# Reading a minibinder's interface with an Fe2OG dioxygenase, swap by swap

The target was an Fe2OG dioxygenase domain-containing protein from Actinomycetes, and the starting design was a 65-residue minibinder. All structures and outcomes here were computed, and none was tested experimentally.

Target sequence: MERLSLRRVVSPEEATTLVGTRVGEHEPTHSEPFIATDADTGETVMAVLPVEAPDLRRACLSLKYTDLRRASGAKNLSANFGYQPRRPSYSRDACRASGVAKEFPAAEAALDAWAGALARMLRQIDAKIEARDRETMLQVGSTWKLGDSELWTSGVINRSSTLPYHRDGFNFPTWSAMPVFRRGMNGGHLHIPEYGVVLPCRDSTAVFFPGHQLVHGVTPMQLRKPDGYRLSVVYYALKGMKSCLEGALETEYAQKARTAREQNQARLIAERRQP

Starting design: MFEENLRRLKEAAYTIPSISVERVKKAESFMRKKLEGSNIKIDPDNQGDAQDVARDILKEYEEEQ

Predicted starting complex, target first:
């Protein structure tokens, strides 16, 4: 495994000015898998490793994805797996399973099993990082974590979609893992401007990085073949999951919250109808 | 804390799959006015809620154009 020492070339403050801007055309700055440390601190800051996961590829390809340009009435180019926090603003008062878990349980099982495998890979990359992240994640009950990972609560599968430069500010400040499966697609690599690195998101590789802390974005993609695709499977931990209660307590919480909202709404309606 | 609330809203918008940077930039003044003129609070711990708020505000802006 290649080990790189990378120097920070853009400060975190400078990188923040890129947030919300389009990622330009960039070729990978490195062609092979690697583990990288910061040249000044010695801390591990990112990694790209090969992964043999034909079962995970098949699971992701079995999901329903719609390309707006290719199908009338097409929906999102992504699918959420794992768990989601409460959405009280939208009358969803309980922590819950995502759409993949509900509609594609066999695919969710593969995704959840791979959370454990990816956590073991993170430990091989840097055991201190994995241990620190596991300690942070004690804030979330084990039933809300994927498989036996004890690290991740949630994830998204992106099919041939990109994002501008951003940080994952809604995640815990823990590392993310991103297996990539692709065919017949140019581009779609991960730029981390703070280190001047474009990570090679090749077929059957997994990218590991602290997405809460580092600004990152995906380079433009171009289809080489009509049936081309790029699947990124992003595992992360949502901060909102820290509020999720275990078992029946979560159900009870949600019922009480719903009842209170309905009572308050009835009170407001009664007040508007003053005698 | 309007600036922090706006920053979180924009951050959420930029994580919406296939979001157009130009779309968000065009709506930024409207987003600011919407947050300043309302009780909308962007929960820093709830990405899905924040993304849905961002989608709603972007839709409203575009309907008024």
């Amino acid at each position: 495994m290649e080990r790189l020492s990378l120097r920070r070339v853009v400060s975190p403050e400078e990188a923040t000015t890129l947030v919300g801007t389009r990622v330009g055309e960039h070729e990978p700055t490195h062609s092979e898998p690697f583990i990288a440390t910061d040249a000044d601190t010695g801390e591990t800051v990112m990694a790209v490793l090969p992964v043999e996961a034909p079962d995970l590829r098949r699971a992701c390809l079995s999901l329903k994805y719609t390309d707006l340009r290719r199908a009338s009435g097409a929906k999102n180019l992504s699918a959420n797996f794992g768990y989601q926090p409460r959405r009280p603003s939208y009358s969803r008062d309980a922590c819950r399973a995502s759409g993949v878990a509900k509609e594609f349980p066999a695919a969710e099982a593969a995704l959840d099993a791979w959370a454990g495998a990816l956590a073991r890979m993170l430990r091989q990359i840097d055991a201190k990082i994995e241990a620190r992240d596991r300690e942070t994640m004690l804030q979330v009950g084990s039933t809300w974590k994927l498989g036996d990972s004890e690290l991740w609560t949630s994830g998204v599968i992106n099919r041939s979609s990109t994002l501008p430069y951003h940080r994952d500010g809604f995640n815990f400040p823990t590392w993310s893992a991103m297996p990539v499966f692709r065919r017949g697609m140019n581009g779609g690599h991960l730029h981390i401007p703070e280190y001047g690195v474009v990570l090679p998101c090749r077929d059957s590789t997994a990218v590991f990085f602290p997405g809460h802390q580092l600004v990152h974005g995906v380079t433009p993609m171009q289809l080489r073949k009509p049936d081309g695709y790029r699947l990124s499977v992003v595992y992360y931990a949502l901060k909102g999951m820290k509020s999720c209660l275990e078992g029946a307590l979560e159900t009870e919480y949600a019922q009480k919250a719903r009842t209170a909202r309905e009572q308050n709404q009835a009170r407001l309606i009664a007040e508007r109808r003053q005698p | 804390m309007f600036e922090e609330n706006l920053r979180r809203l924009k951050e959420a918008a930029y994580t919406i799959p296939s979001i157009s940077v130009e779309r968000v930039k065009k709506a930024e003044s409207f987003m600011r006015k919407k947050l300043e003129g309302s009780n909308i609070k962007i929960d820093p711990d709830n990405q899905g809620d924040a993304q849905d708020v961002a989608r709603d505000i972007l839709k409203e802006y575009e309907e008024e154009q």

The binder sat mostly against target loops. Its first helix touched the target's Pro164, His166 and Phe170, and its second reached Gly20 and Arg22. Binder Asp45, in a loop, formed salt bridges with target Lys239 and Lys242, while the third helix ran past the target's Arg87, Ser89 and Tyr90.

Each mutant was built on and compared with the best design so far, called the reference.

## 1. T15S and I16V

Binder Thr15, in the first helix, rested against target His166, and Ile16, in the following loop, grazed target Leu163. Together, T15S and I16V strengthened predicted binding, and this mutant became the reference.

Both smaller side chains only brushed Leu163. Binder Tyr14 and Pro17 picked up target Val19 and Leu163, respectively, while a few neighboring contacts disappeared. The segment may have settled differently, but neither swap could be credited alone.

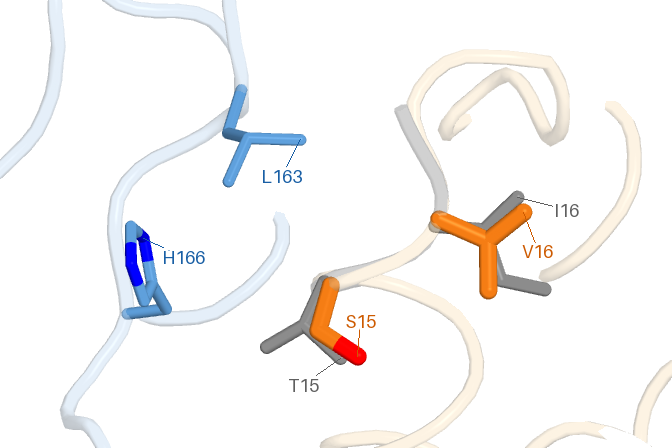
T15S and I16V beside target Leu163 and His166, with old side chains in gray, new ones in orange and target residues in blue. The close-ups each come from a single predicted structure, whose polar contacts are dashed; the text counts only contacts that most of the models share.

## 2. V16I and R55A

Binder Val16 lightly touched target Leu163, and Arg55, in the third helix, had no lasting partner on the target. With V16I and R55A, predicted engagement was severely impaired.

The mutant could not be placed reliably. The starting design had accommodated Ile16, which cast some suspicion on R55A, though the swaps were not separated.

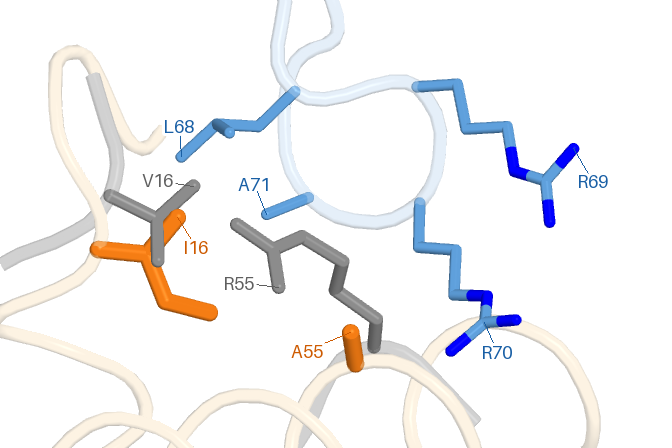
R55A and V16I, shown with target Leu68, Arg69, Arg70 and Ala71.

## 3. D49H

Binder Asp49, in the third helix, lay against target Arg87 and hydrogen-bonded to Ser89. The binder with D49H was predicted to fall far short of the reference.

No dependable binding arrangement emerged. A bulky ring without negative charge may have suited the space beside Arg87 poorly.

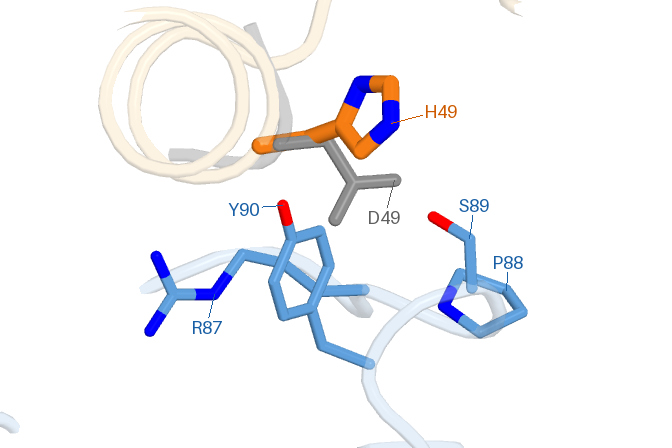
D49H beside target Arg87, Pro88, Ser89 and Tyr90.

## 4. S18D

In the reference, binder loop residue Ser18 hydrogen-bonded to target Asp67. In simulations, the S18D mutant bound much less favorably.

Its position on the target became uncertain. Replacing a hydroxyl with a carboxylate probably set two negative charges against each other.

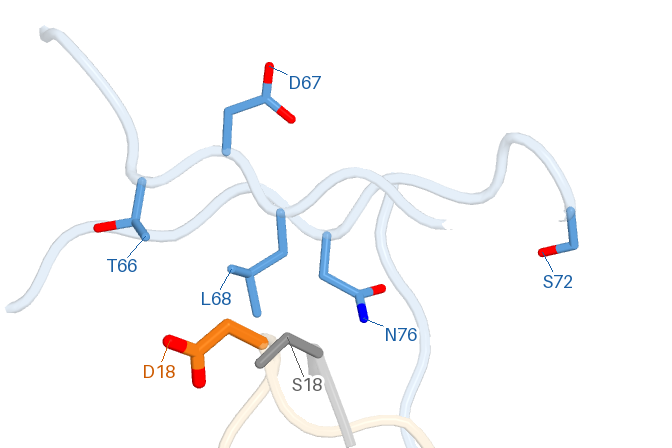
S18D with target Thr66, Asp67, Leu68, Ser72 and Asn76.

## 5. A12L

Binder Ala12, in the first helix, nestled against target Phe170. Relative to the reference, A12L seemed to strongly disfavor the modelled complex.

The mutant found no convincing fit. Although leucine generally suits aromatic neighbors, this spot probably had room for little more than a methyl group.

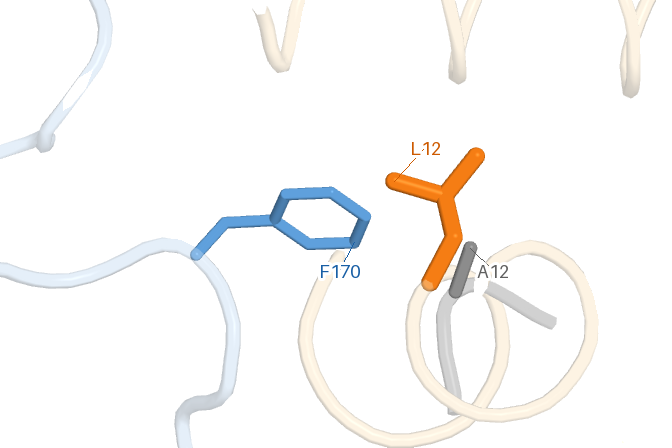
A12L next to target Phe170.

## 6. G48F

Binder Gly48, early in the third helix, made only glancing contact with target Arg87. The predicted binding call for G48F was a gain, and the swap was carried forward.

The new ring lay against the target's Asn80, Gln84, Pro85, Arg87 and Leu238. It apparently filled space that glycine had left empty, and replacing glycine may also have steadied the helix.

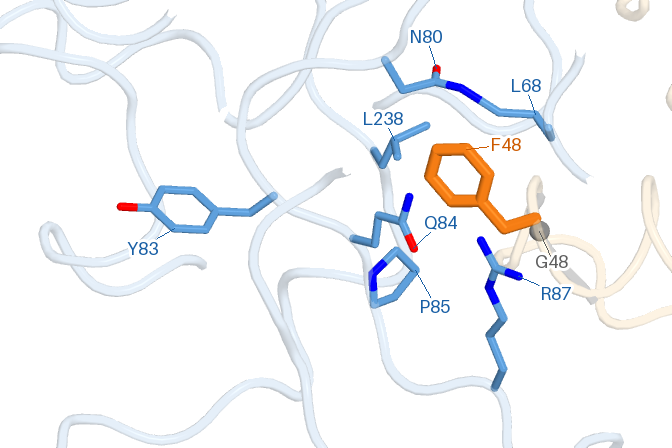
G48F among target residues including Asn80, Gln84, Pro85, Arg87 and Leu238.

## 7. Y14W

Binder Tyr14, in the first helix, covered target Val19, Gly20 and Pro164. Y14W greatly weakened predicted binding.

Tryptophan kept the same partners, and binder Asp49 even added a hydrogen bond to the backbone of target Ser89. The contacts did not explain the loss.

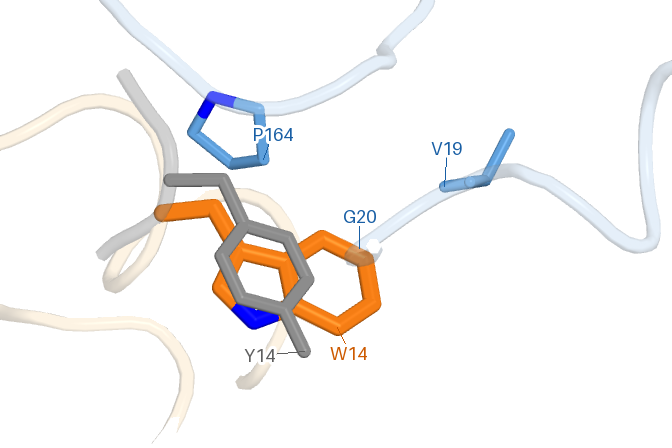
Y14W against target Val19, Gly20 and Pro164.

## 8. D49M

Binder Asp49 still touched target Arg87 and hydrogen-bonded to Ser89. When the binder took on D49M, its predicted engagement was impaired.

Methionine leaned on Arg87 and Pro88 but lost the Ser89 bond. Binder Asp52, Val53 and Asp56 also gave up contacts with target Tyr90, suggesting that polar bonding at position 49 helped seat the helix.

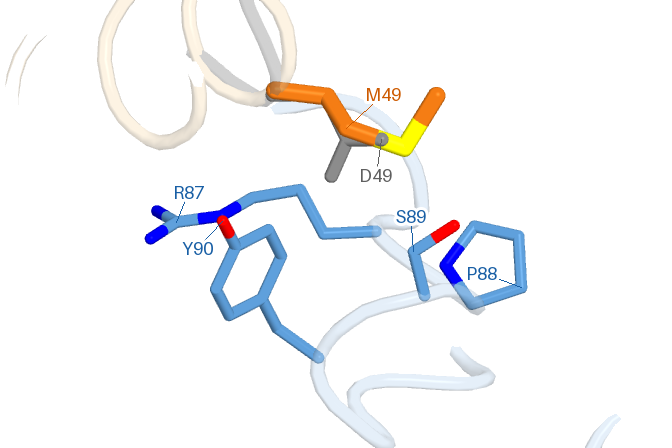
D49M alongside target Arg87, Pro88, Ser89 and Tyr90.

## 9. D49E

The same binder aspartate, with its Arg87 contact and Ser89 hydrogen bond, was next replaced by glutamate. The binder with D49E was predicted to outbind the reference, and took its place.

Glu49 touched target Arg87, Ser89 and Tyr90 and hydrogen-bonded to both the side chain and backbone of Ser89. Unlike histidine or methionine, it retained the carboxylate, and its extra carbon likely improved that group's reach.

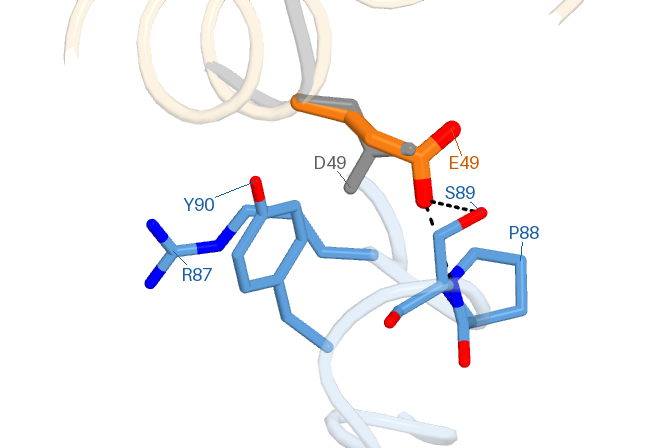
D49E with target Arg87, Pro88, Ser89 and Tyr90.

## 10. E22K

Binder Glu22, in the second helix, formed a salt bridge with target Arg22. In simulations, the E22K mutant bound far less favorably than the reference.

Lysine made no persistent contact with the target. Reversing the charge presumably turned attraction into repulsion.

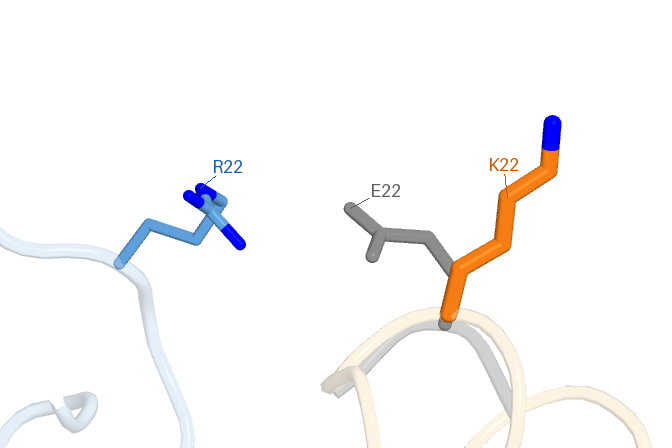
E22K near target Arg22.

## 11. D56L

Binder Asp56, farther along the third helix, rested on target Tyr90 and hydrogen-bonded to it. Relative to the reference, D56L seemed to heavily disfavor the predicted complex.

Leucine held no stable contact, and binder Glu49, Asp52 and Val53 also lost interactions with Tyr90. The aspartate's hydrogen bond may have positioned the tyrosine for these other partners.

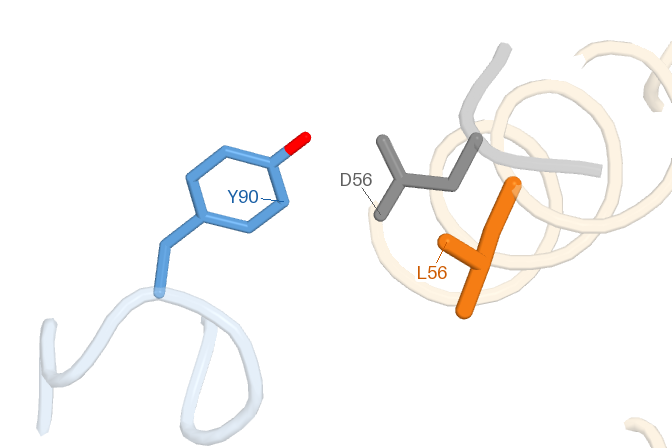
D56L near target Tyr90.

## 12. F48A

Binder Phe48 lay among target Asn80, Gln84, Pro85, Arg87 and Leu238. The computed binding call for F48A was a large loss.

Alanine reached only Arg87. Because alanine favors helices, this suggested that phenylalanine's advantage over glycine came mainly from filling space rather than steadying the helix.

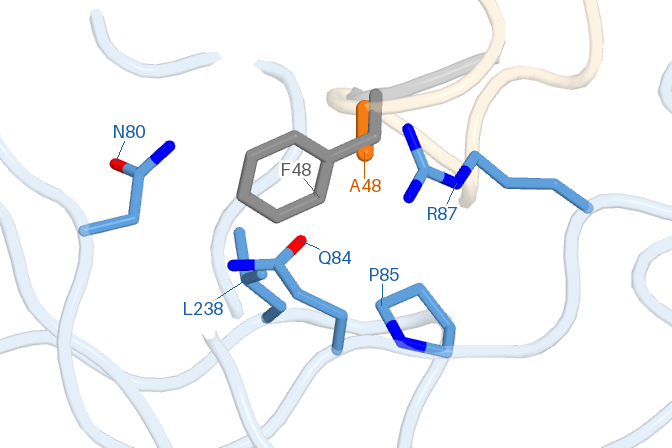
F48A amid target Asn80, Gln84, Pro85, Arg87 and Leu238.

## 13. R55K

Binder Arg55 had no consistent contact with the target. R55K left predicted binding about as it was, and the reference kept arginine.

Lysine likewise found no regular partner. Either long, positive side chain seemed acceptable, which left open whether alanine alone would have been.

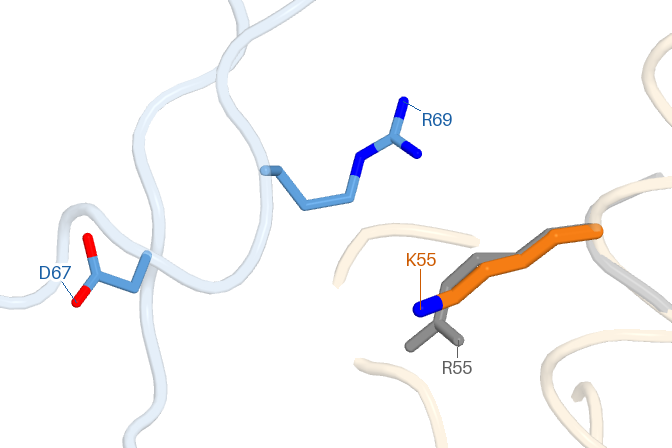
R55K, shown with target Asp67 and Arg69.

## 14. S15T and Q47M

Binder Ser15 skimmed target Leu163, while Gln47, at the start of the third helix, touched target Phe170 and Leu238. With S15T and Q47M, predicted engagement was enhanced, and both swaps entered the reference.

The restored Thr15 regained target His166, and binder Val21 picked up target Arg22. Met47 kept glutamine's partners and added Tyr236. A flexible, nonpolar side chain plausibly suited that hydrophobic patch, but the gain could not be assigned to either swap.

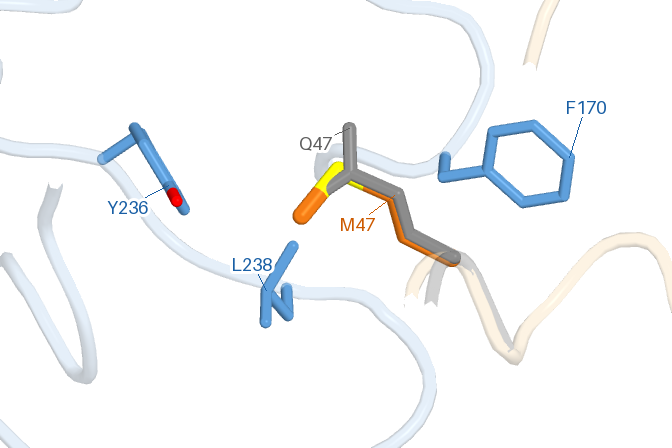
Q47M against target Phe170, Tyr236 and Leu238.

## 15. P17G

Binder Pro17, in the loop after the first helix, sat against target Ser161 and Leu163. The binder with P17G was predicted to underperform the reference.

Glycine only grazed Leu163. Removing the ring probably cost both contact surface and loop rigidity.

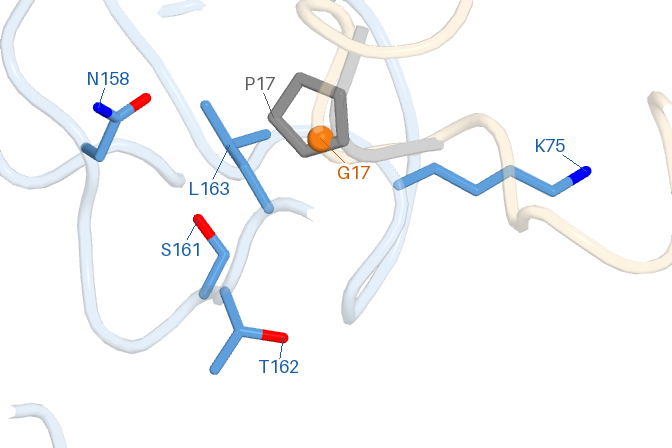
P17G near target residues including Ser161, Thr162 and Leu163.

## 16. A12F and P44D

Binder Ala12 touched target Phe170, and the backbone of binder loop residue Pro44 hydrogen-bonded to target Lys239. In simulations, the mutant with A12F and P44D bound much less favorably than the reference.

No trustworthy arrangement was found. Crowding at position 12 would agree with the leucine result, but losing proline could also have reshaped the loop, so the cause stayed unresolved.

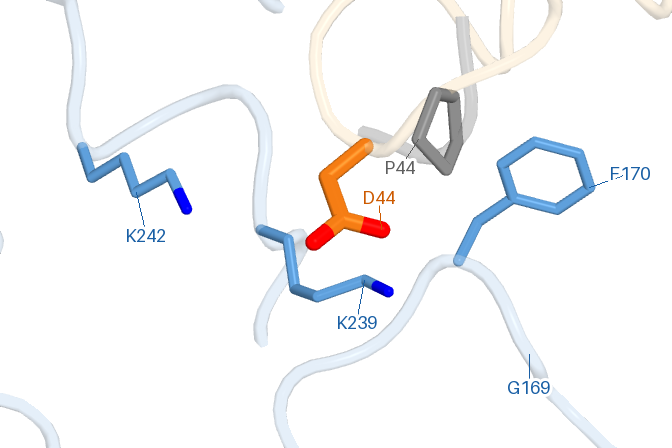
P44D with target Gly169, Phe170, Lys239 and Lys242, the mutant overlaid on the reference's pose.

## The final design

The best design was mutant 14, which carried I16V, Q47M, G48F and D49E, with position 15 back at threonine. It was predicted to bind far better than the start, with a confidently modelled interface.

Final sequence: MFEENLRRLKEAAYTVPSISVERVKKAESFMRKKLEGSNIKIDPDNMFEAQDVARDILKEYEEEQ

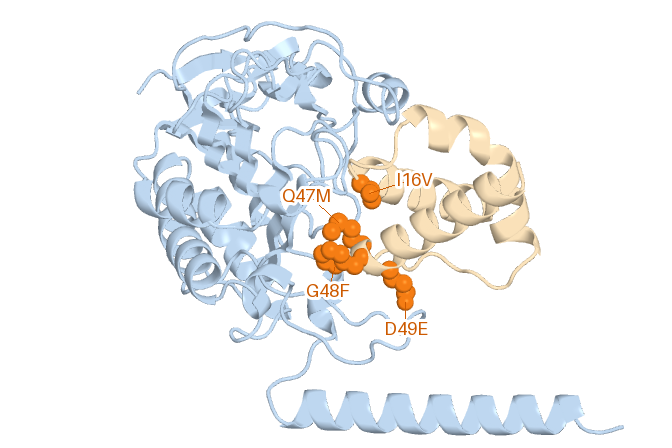
The final complex, with the target in pale blue, the binder in pale orange and side chains that differ from the start as orange spheres.

## What this target wants from a binder

The predictions favored a third helix combining nonpolar bulk with well-placed acids. Binder position 48 did best with a large aromatic side chain between target Pro85, Arg87 and Leu238, position 49 with glutamate at Ser89, and position 56 with aspartate at Tyr90. Methionine at 47 fitted against target Phe170, Tyr236 and Leu238, although it was never tested alone, and neither was valine at 16.

Elsewhere on the binder, the predictions favored a small alanine at 12, tyrosine at 14, proline at 17, serine at 18 and an acid at 22 facing target Arg22. Binder Asp45 and Asp52 kept their salt bridges, to the target's lysines and Arg87 respectively, but were never varied.

The swaps to avoid, by these predictions, were those that added bulk at 12 or 14, removed it at 17 or 48, gave up the carboxylate at 49 or 56, or placed like charges together at 18 or 22.